Mutating an antibody Fv against a Bacteroidota ribosomal subunit interface protein

This site posed a problem of mixed chemistry. Its helices carried acidic and basic side chains close together, while neighbouring strands and loops offered hydrophobic groups and exposed backbone. A binder had to bury surface there while finding partners for the charges it covered.

The target was a ribosomal subunit interface protein from Bacteroidota, possibly a single domain of it: MEKFNLNIKYNKQNLALEVKEYLHHSHQRCKIEVFQDEKLLVSFNPDDHETLSVCQNPAQLDNKLVHLIADKIEEKIDLLG

The starting antibody Fv was: VH: EVQLVQSGPELKKPGASVKVSCKASGYTSTNYKMNWVRQAPGQGLEWMGWIDTGIGWITYADDFKGRFVFSLDTSVSTAYLQISSLKAEDTAVYYCERKGLRDNWGQGTLVTVSS VL: DIQVTQSPSSLSASVGDRVTITCITSTDIGSFLNWYQQKPGKVPKLLISGASSLQPGVPSRFSGSGSGTDFTLTISSLQPEDVATYYCLQVEDQIRTFGQGTKVEIK

Here is the predicted structure of the unmutated complex.
């Protein structure tokens, strides 16, 4: 399991988030989970080695914010195929 | 496998408009950002902005707010860059680029603006 | 916008030399910096993401280092096929910014 932090500027707010990346995903846990203050906000799985697709969105984040988070994670993680 | 194929070179006069296309094949996701990058002859790369292919959200770099318009036709998996009121300084190669977990570049489209 | 200053603008080196290219950003961008190679007449190619992560198929003589505001691309032993212009790109902000580029030539 890998961890790193993100800062996201959105709607005049700075969001401090923690990303957890797991080597394997399962039916109960997505490969990438995003937390704020230890609460799960959104999770992703890789989609055919192209992008991250939303797995769960329990915080009901709006689509622009979800896409900003995914984009920044995509710039950080390595695709080791 | 994603492949980006751009429209052919354009020769235009000042004041005209041009529309560059970027067709994606092997496209399996709706959550891509398509970037546009300009490179004037003999010059460096300039990031122009992006369009989010899933929700149509557009961001322009400051120097490209105005005459530059990104658009998308999802029915044919094609992104567009339209430049209006063309100036000589718009002469450049224009690239489309997708950066998700992989990095893919179109072959570039040369737009030449001369009187 | 985040300003990115890349240096040198050009360099000439011999085959086998160690080559170092730097990018300095106007604000702390963590490790959100990518390096691209553009060979003459070709489209740009991503070499390194996240400041230090080598892309698949990129020779191990390429390495990246740095975080915060100071970043370095190193070619440990320059080869003839490395003749290209190299660019850094900050990807921390929604508005991306390229460095000016470094043209690398063989003496």

All structures and outcomes here were model predictions, and none was checked by experiment. Numbering runs sequentially along each chain, without an antibody scheme. Binder residues are marked VH or VL, and unmarked residues belong to the target. Each trial was compared with the template, meaning the best design so far, and its mutations were kept only if it improved on that design.

Trial 1 combined VH Y32N and VH K99R. VH Tyr32 had only grazed Thr51, while VH Lys99, in CDR-H3, had formed a salt bridge with Glu75 and a hydrogen bond to the Glu74 backbone. Predicted affinity increased, and this became the template. VH Arg99 kept the salt bridge and also lay against Glu75, whereas VH Asn32 still hardly reached Thr51. Arginine's broad, flat cation plausibly suited the acidic patch, although neither mutation was tried alone.

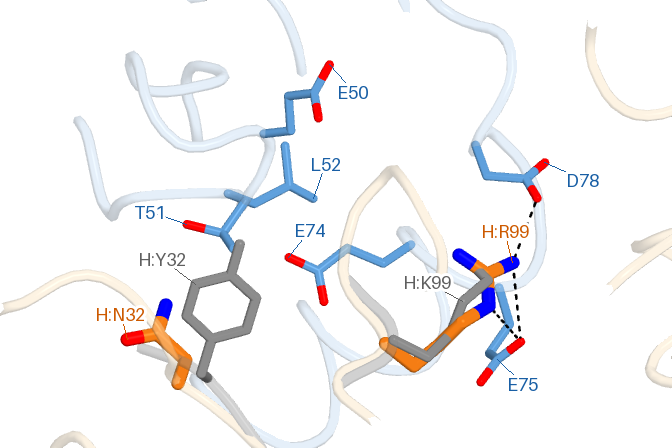
VH K99R and VH Y32N near Thr51, Glu74 and Glu75, with old side chains gray, new ones orange and target residues blue. The close-ups each come from a single predicted structure, whose polar contacts are dashed; the text counts only contacts that most of the models share.

Trial 2 made V91K and Q94M in CDR-L3, where VL Val91 had rested on Glu75 and VL Gln94 on Leu68. There was a large decrease in predicted affinity. No reliable pose emerged, so no new contacts could be read. A lysine may have been too long for the valine's space, but that was only a guess.

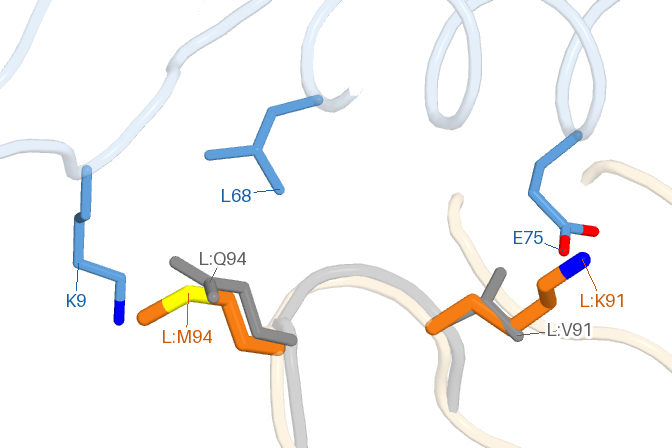
VL Q94M and VL V91K laid onto the earlier design's pose, near Lys9, Leu68 and Glu75.

Trial 3 introduced Y27W and N31T in CDR-H1. VH Tyr27 had leaned on His49, and VH Asn31 had no lasting contact in the template. The pair increased predicted affinity and was carried forward. VH Thr31 hydrogen-bonded to the Leu52 backbone and packed against His67 and Ala70, while VH Trp27 only brushed His49. Threonine looked the likelier contributor, offering a hydroxyl for the strand and a methyl for the helix.

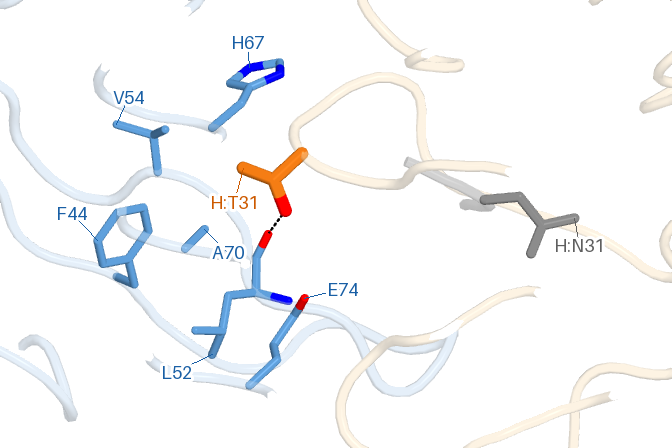
VH N31T near Leu52, His67 and Ala70, with the old binder laid onto the new pose.

Trial 4 paired the reversion VH W27Y with VH D52R. VH Trp27 had been at the edge of His49, and VH Asp52, in CDR-H2, had packed and hydrogen-bonded with His67. Predicted affinity decreased sharply. VH Tyr27 found no stable partner. VH Arg52 stayed against His67 and gained a salt bridge to Asp71, but the hydrogen bond disappeared, as did the packing of VH Thr31 on His67. The longer side chain probably disturbed the fit around that histidine.

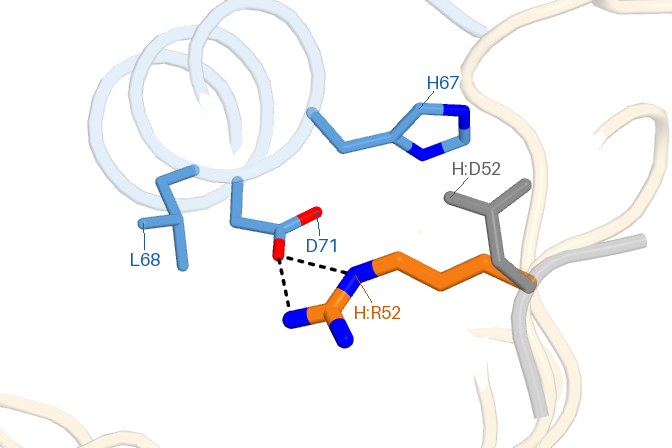
VH D52R beside His67, Leu68 and Asp71.

Trial 5 replaced two glycines through VH G26M and VL G50T. They had scarcely touched His49 and Glu75, respectively. Predicted affinity was essentially unchanged. VH Met26 packed on His49 and VL Thr50 on Glu75 and Lys76, but VH Val2 lost its packing on His49 and VL Ser31 its hydrogen bond to Lys76. The gains and losses may have cancelled.

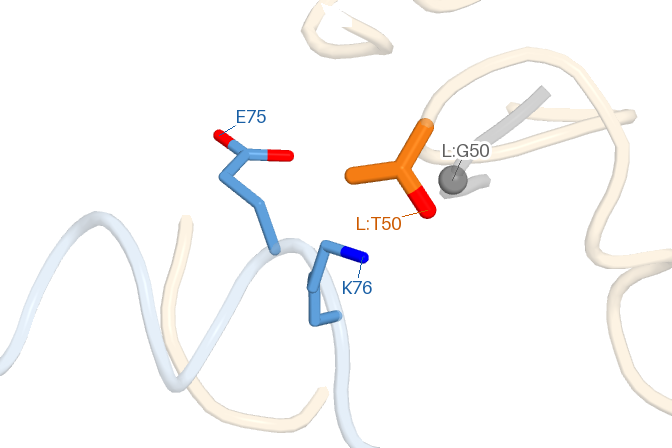
VL G50T next to Glu75 and Lys76.

Trial 6 tested VH T31I with VH R98T. VH Thr31 had linked the Leu52 backbone with His67 and Ala70, and VH Arg98 had hydrogen-bonded to the His49 backbone. The result was a steep decrease in predicted affinity. VH Ile31 kept the packing and reached Phe44, but had no hydroxyl for Leu52, and VH Thr98 made no consistent contact. Extra hydrophobic contact apparently could not replace the bonds to target backbone.

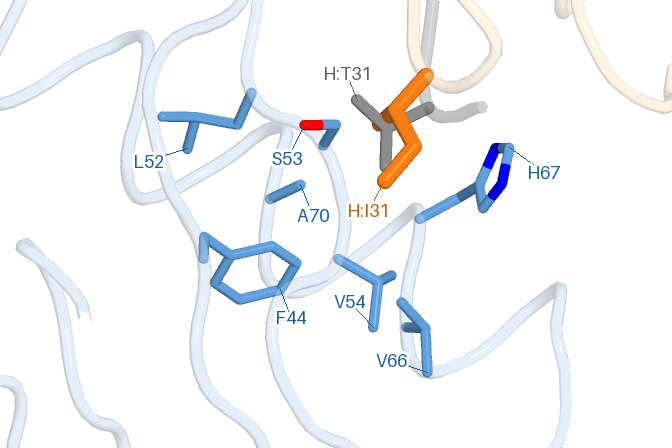
VH T31I among Phe44, Leu52, His67 and Ala70.

Trial 7 brought together VH W57Q and VH R99F. VH Trp57 had covered Lys64 and Leu68. VH Arg99, in this template, had bridged to both Glu75 and Asp78 and bonded to the Glu74 backbone. Predicted affinity decreased greatly. VH Gln57 reached only Lys64, and VH Phe99 lay on Glu74 and Glu75 without any polar bond. Covering carboxylates with a neutral ring was probably costly, as was uncovering Leu68.

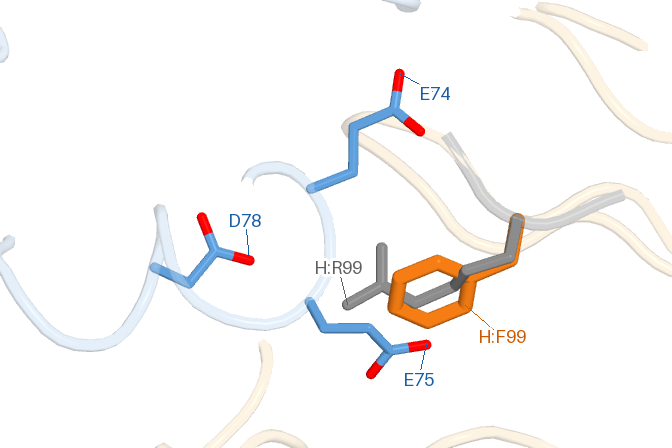
VH R99F beside Glu74, Glu75 and Asp78.

Trial 8 made VL F32I and VL S49D. VL Phe32, in CDR-L1, had spread across Leu6, Lys72, Glu75 and Lys76, while the framework residue VL Ser49 had lightly touched Glu75 and Asp78. A large decrease in predicted affinity followed. VL Ile32 just reached Lys72, and VL Glu92 lost its bonds to that lysine. VL Asp49 sat close to Glu75, so charge repulsion may have compounded the lost packing.

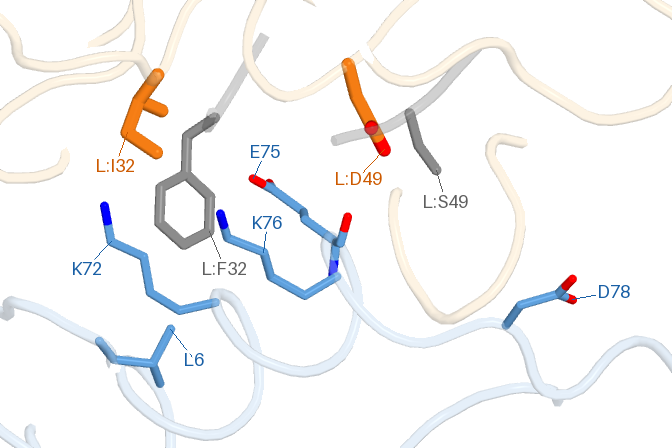
VL F32I and VL S49D with Leu6, Lys72, Glu75, Lys76 and Asp78.

Trial 9 combined VH W27S, at a residue skimming His49, with VL Q55H, at a CDR-L2 residue hydrogen-bonded to Asp78. Predicted affinity decreased. VL His55 lost that bond. VH Ser27 still skimmed His49, but VH Val2 and VH Thr28 no longer packed on it, suggesting that a large ring at VH position 27 had helped to position its neighbours.

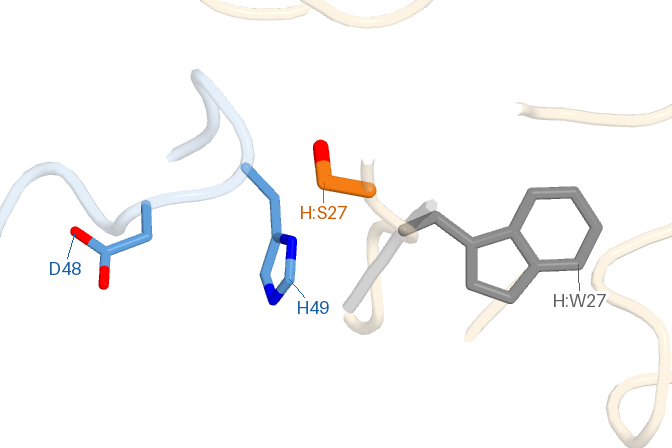
VH W27S near Asp48 and His49, with the old binder laid onto the new pose.

Trial 10 tried VL F32E and VL P56V. VL Phe32 had lain over Leu6, Lys72, Glu75 and Lys76, and VL Pro56 had no regular partner. Predicted affinity held about level. VL Glu32 packed on Lys72 and took over the salt bridge from VL Glu92, which turned to Lys9, while VL Val56 met Gly81. These contacts may have offset the loss of the ring, which was evidently replaceable in this combination.

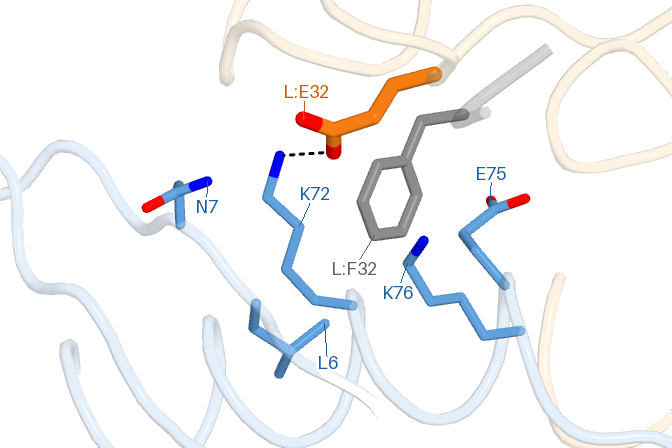
VL F32E near Leu6, Lys72, Glu75 and Lys76.

Trial 11 placed two tyrosines in CDR-L3, through V91Y and D93Y. VL Val91 had sat against Glu75, and VL Asp93 had made no steady contact. Predicted affinity decreased by a wide margin. VL Tyr91 made hydrogen bonds with Lys72 and the Glu75 backbone, and VL Tyr93 packed on Lys9. However, Glu75 lost its salt bridge with VH Arg99 and its hydrogen bond with VL Asn34. The ring at VL position 91 probably crowded out those partners.

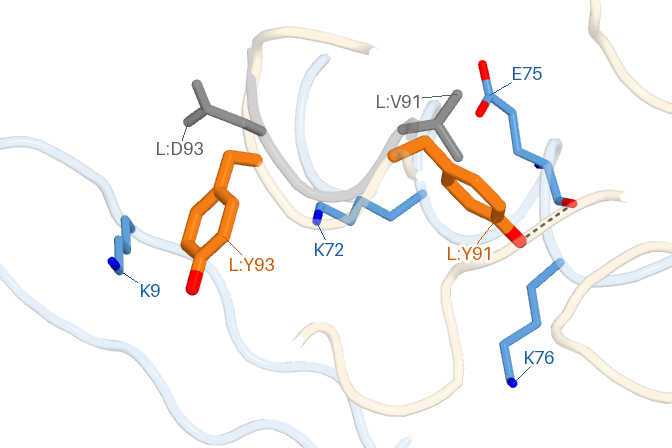
VL V91Y and VL D93Y with Lys9, Lys72, Glu75 and Lys76.

Trial 12 made VL E92K and VL R96K. VL Glu92 had held Lys72 by a salt bridge and a backbone hydrogen bond, while VL Arg96 had only bordered Glu75. The mutations decreased predicted affinity. VL Lys92 kept the backbone bond but lost the bridge, and VL Lys96 remained marginal. Setting a positive charge against Lys72 was the simplest explanation.

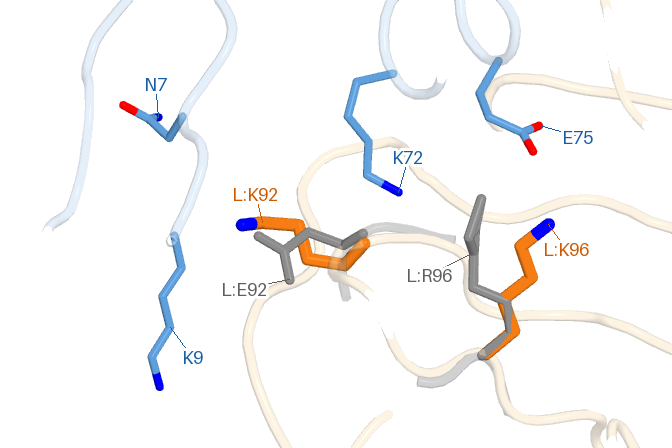
VL E92K and VL R96K near Lys9, Lys72 and Glu75.

Trial 13 paired VH N32A with VL S49N. VH Asn32 had by then been packing on Thr51, and VL Ser49 had grazed Glu75 and Asp78. No clear change in predicted affinity resulted. VH Ala32 preserved the packing, so the amide seemed dispensable. VL Asn49 hydrogen-bonded to the Glu75 backbone, and its tolerance supported the idea that charge had been the trouble with the similarly sized aspartate.

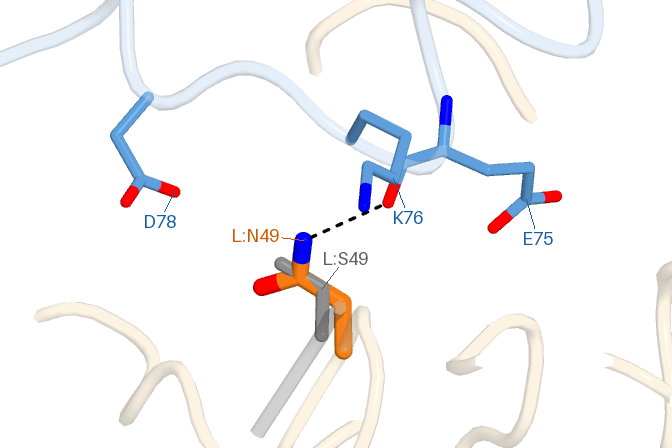
VL S49N beside Glu75, Lys76 and Asp78.

Trial 14 changed adjacent CDR-H3 residues with R99E and G100S. VH Arg99 had engaged Glu74, Glu75 and Asp78, and VH Gly100 had lain just within reach of Glu50, Thr51 and Glu74. Predicted affinity decreased heavily, and the complex could not be modelled with confidence. A glutamate among those acids would be expected to repel them, and serine might also have strained the loop.

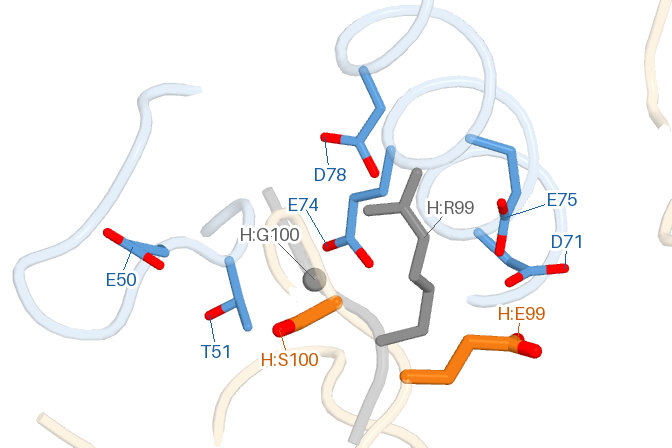
VH R99E and VH G100S near Glu50, Thr51, Glu74, Glu75 and Asp78.

Trial 15 combined VH L101K with VL F32I. VH Leu101 had nestled among Pro46, Glu50, Thr51, Leu52, Glu74 and Ile77, with a backbone bond to Glu50, and VL Phe32 had spanned Leu6, Lys72, Glu75 and Lys76. The decrease in predicted affinity was large. VH Lys101 kept the backbone bond but packed only on Glu50 and Leu79, and VL Ile32 only on Glu75 and Lys76. The partly hydrophobic pocket probably could not accommodate a charge and was left unfilled.

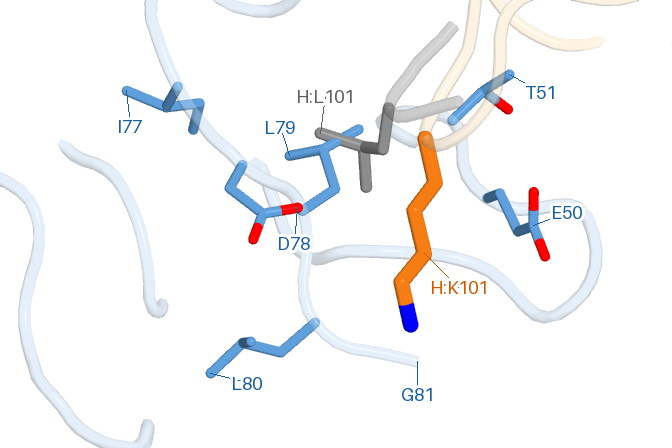
VH L101K near Glu50, Thr51, Ile77 and Leu79.

Trial 16 joined VH R102L, at a residue resting on Glu50, with VL F32I, again replacing the ring over Leu6, Lys72, Glu75 and Lys76. Predicted affinity decreased. VH Leu102 kept its contact, but VL Ile32 no longer reached Leu6 or Lys72. That smaller footprint, or the loss of a cation near Glu50, could have been responsible. The milder result also pointed to the other mutations as contributors in trials 8 and 15.

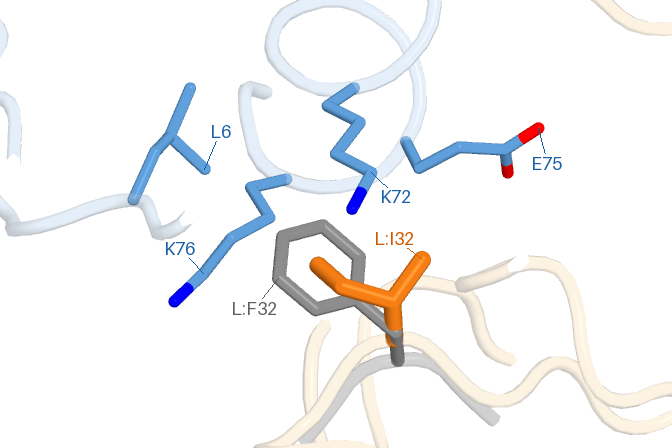
VL F32I with Leu6, Lys72, Glu75 and Lys76.

Trial 17 put VH R99H alongside VL F32I, replacing the arginine that bridged Glu75 and Asp78 and the same broadly packed phenylalanine. This pair decreased predicted affinity. VH His99 packed and hydrogen-bonded with Glu75 but formed neither salt bridge, and VL Ile32 made only glancing contact with Lys72 and Lys76. Histidine may have preserved part of arginine's polar role, though its effect could not be separated from the isoleucine's.

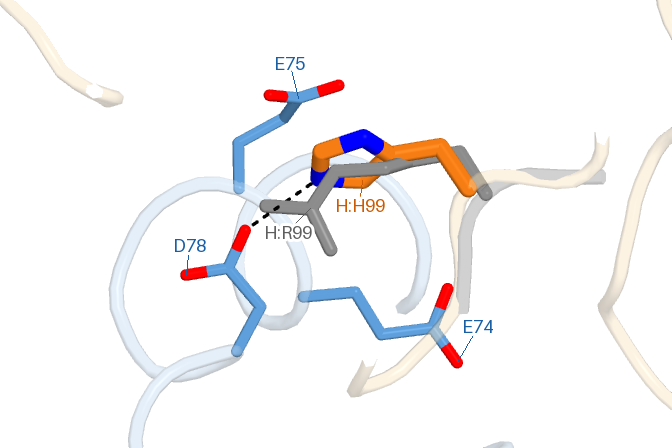
VH R99H beside Glu74, Glu75 and Asp78.

The best design overall came from trial 3 and carried VH Y27W, N31T, Y32N and K99R, with VL unchanged. Its predicted affinity had increased greatly over the start, and its interface was modelled with confidence.

Its sequence was: VH: EVQLVQSGPELKKPGASVKVSCKASGWTSTTNKMNWVRQAPGQGLEWMGWIDTGIGWITYADDFKGRFVFSLDTSVSTAYLQISSLKAEDTAVYYCERRGLRDNWGQGTLVTVSS VL: DIQVTQSPSSLSASVGDRVTITCITSTDIGSFLNWYQQKPGKVPKLLISGASSLQPGVPSRFSGSGSGTDFTLTISSLQPEDVATYYCLQVEDQIRTFGQGTKVEIK

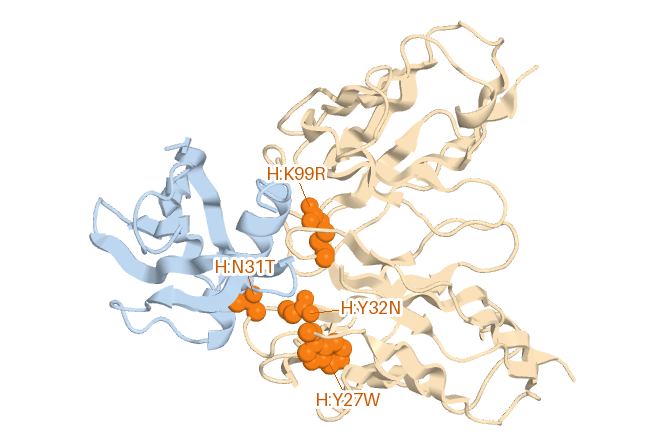
The whole final complex, with the target pale blue, the binder pale orange and side chains that differ from the start as orange spheres.

Since mutations came in pairs, the preferences at single positions remained inferences. The predictions favored a long cation, best seen with arginine, at VH position 99 against Glu75 and Asp78, and a hydrophobic leucine at VH position 101 in the pocket by Pro46, Leu52 and Ile77. They favored hydrogen bonds to target backbone from VH Thr31 and VH Arg98, the short VH Asp52 at His67, and the broad VH Trp57 over Lys64 and Leu68. In VL they favored compact Val91 beside Glu75, acidic Glu92 facing Lys72, and Phe32 across the helix, although glutamate was tolerated there.

The changes to avoid, by these predictions, were acids near Glu75 and Asp78, a cation facing Lys72 or in the leucine pocket, isoleucine at VL position 32, and bulky side chains that added contacts while displacing the polar partners of His67 or Glu75.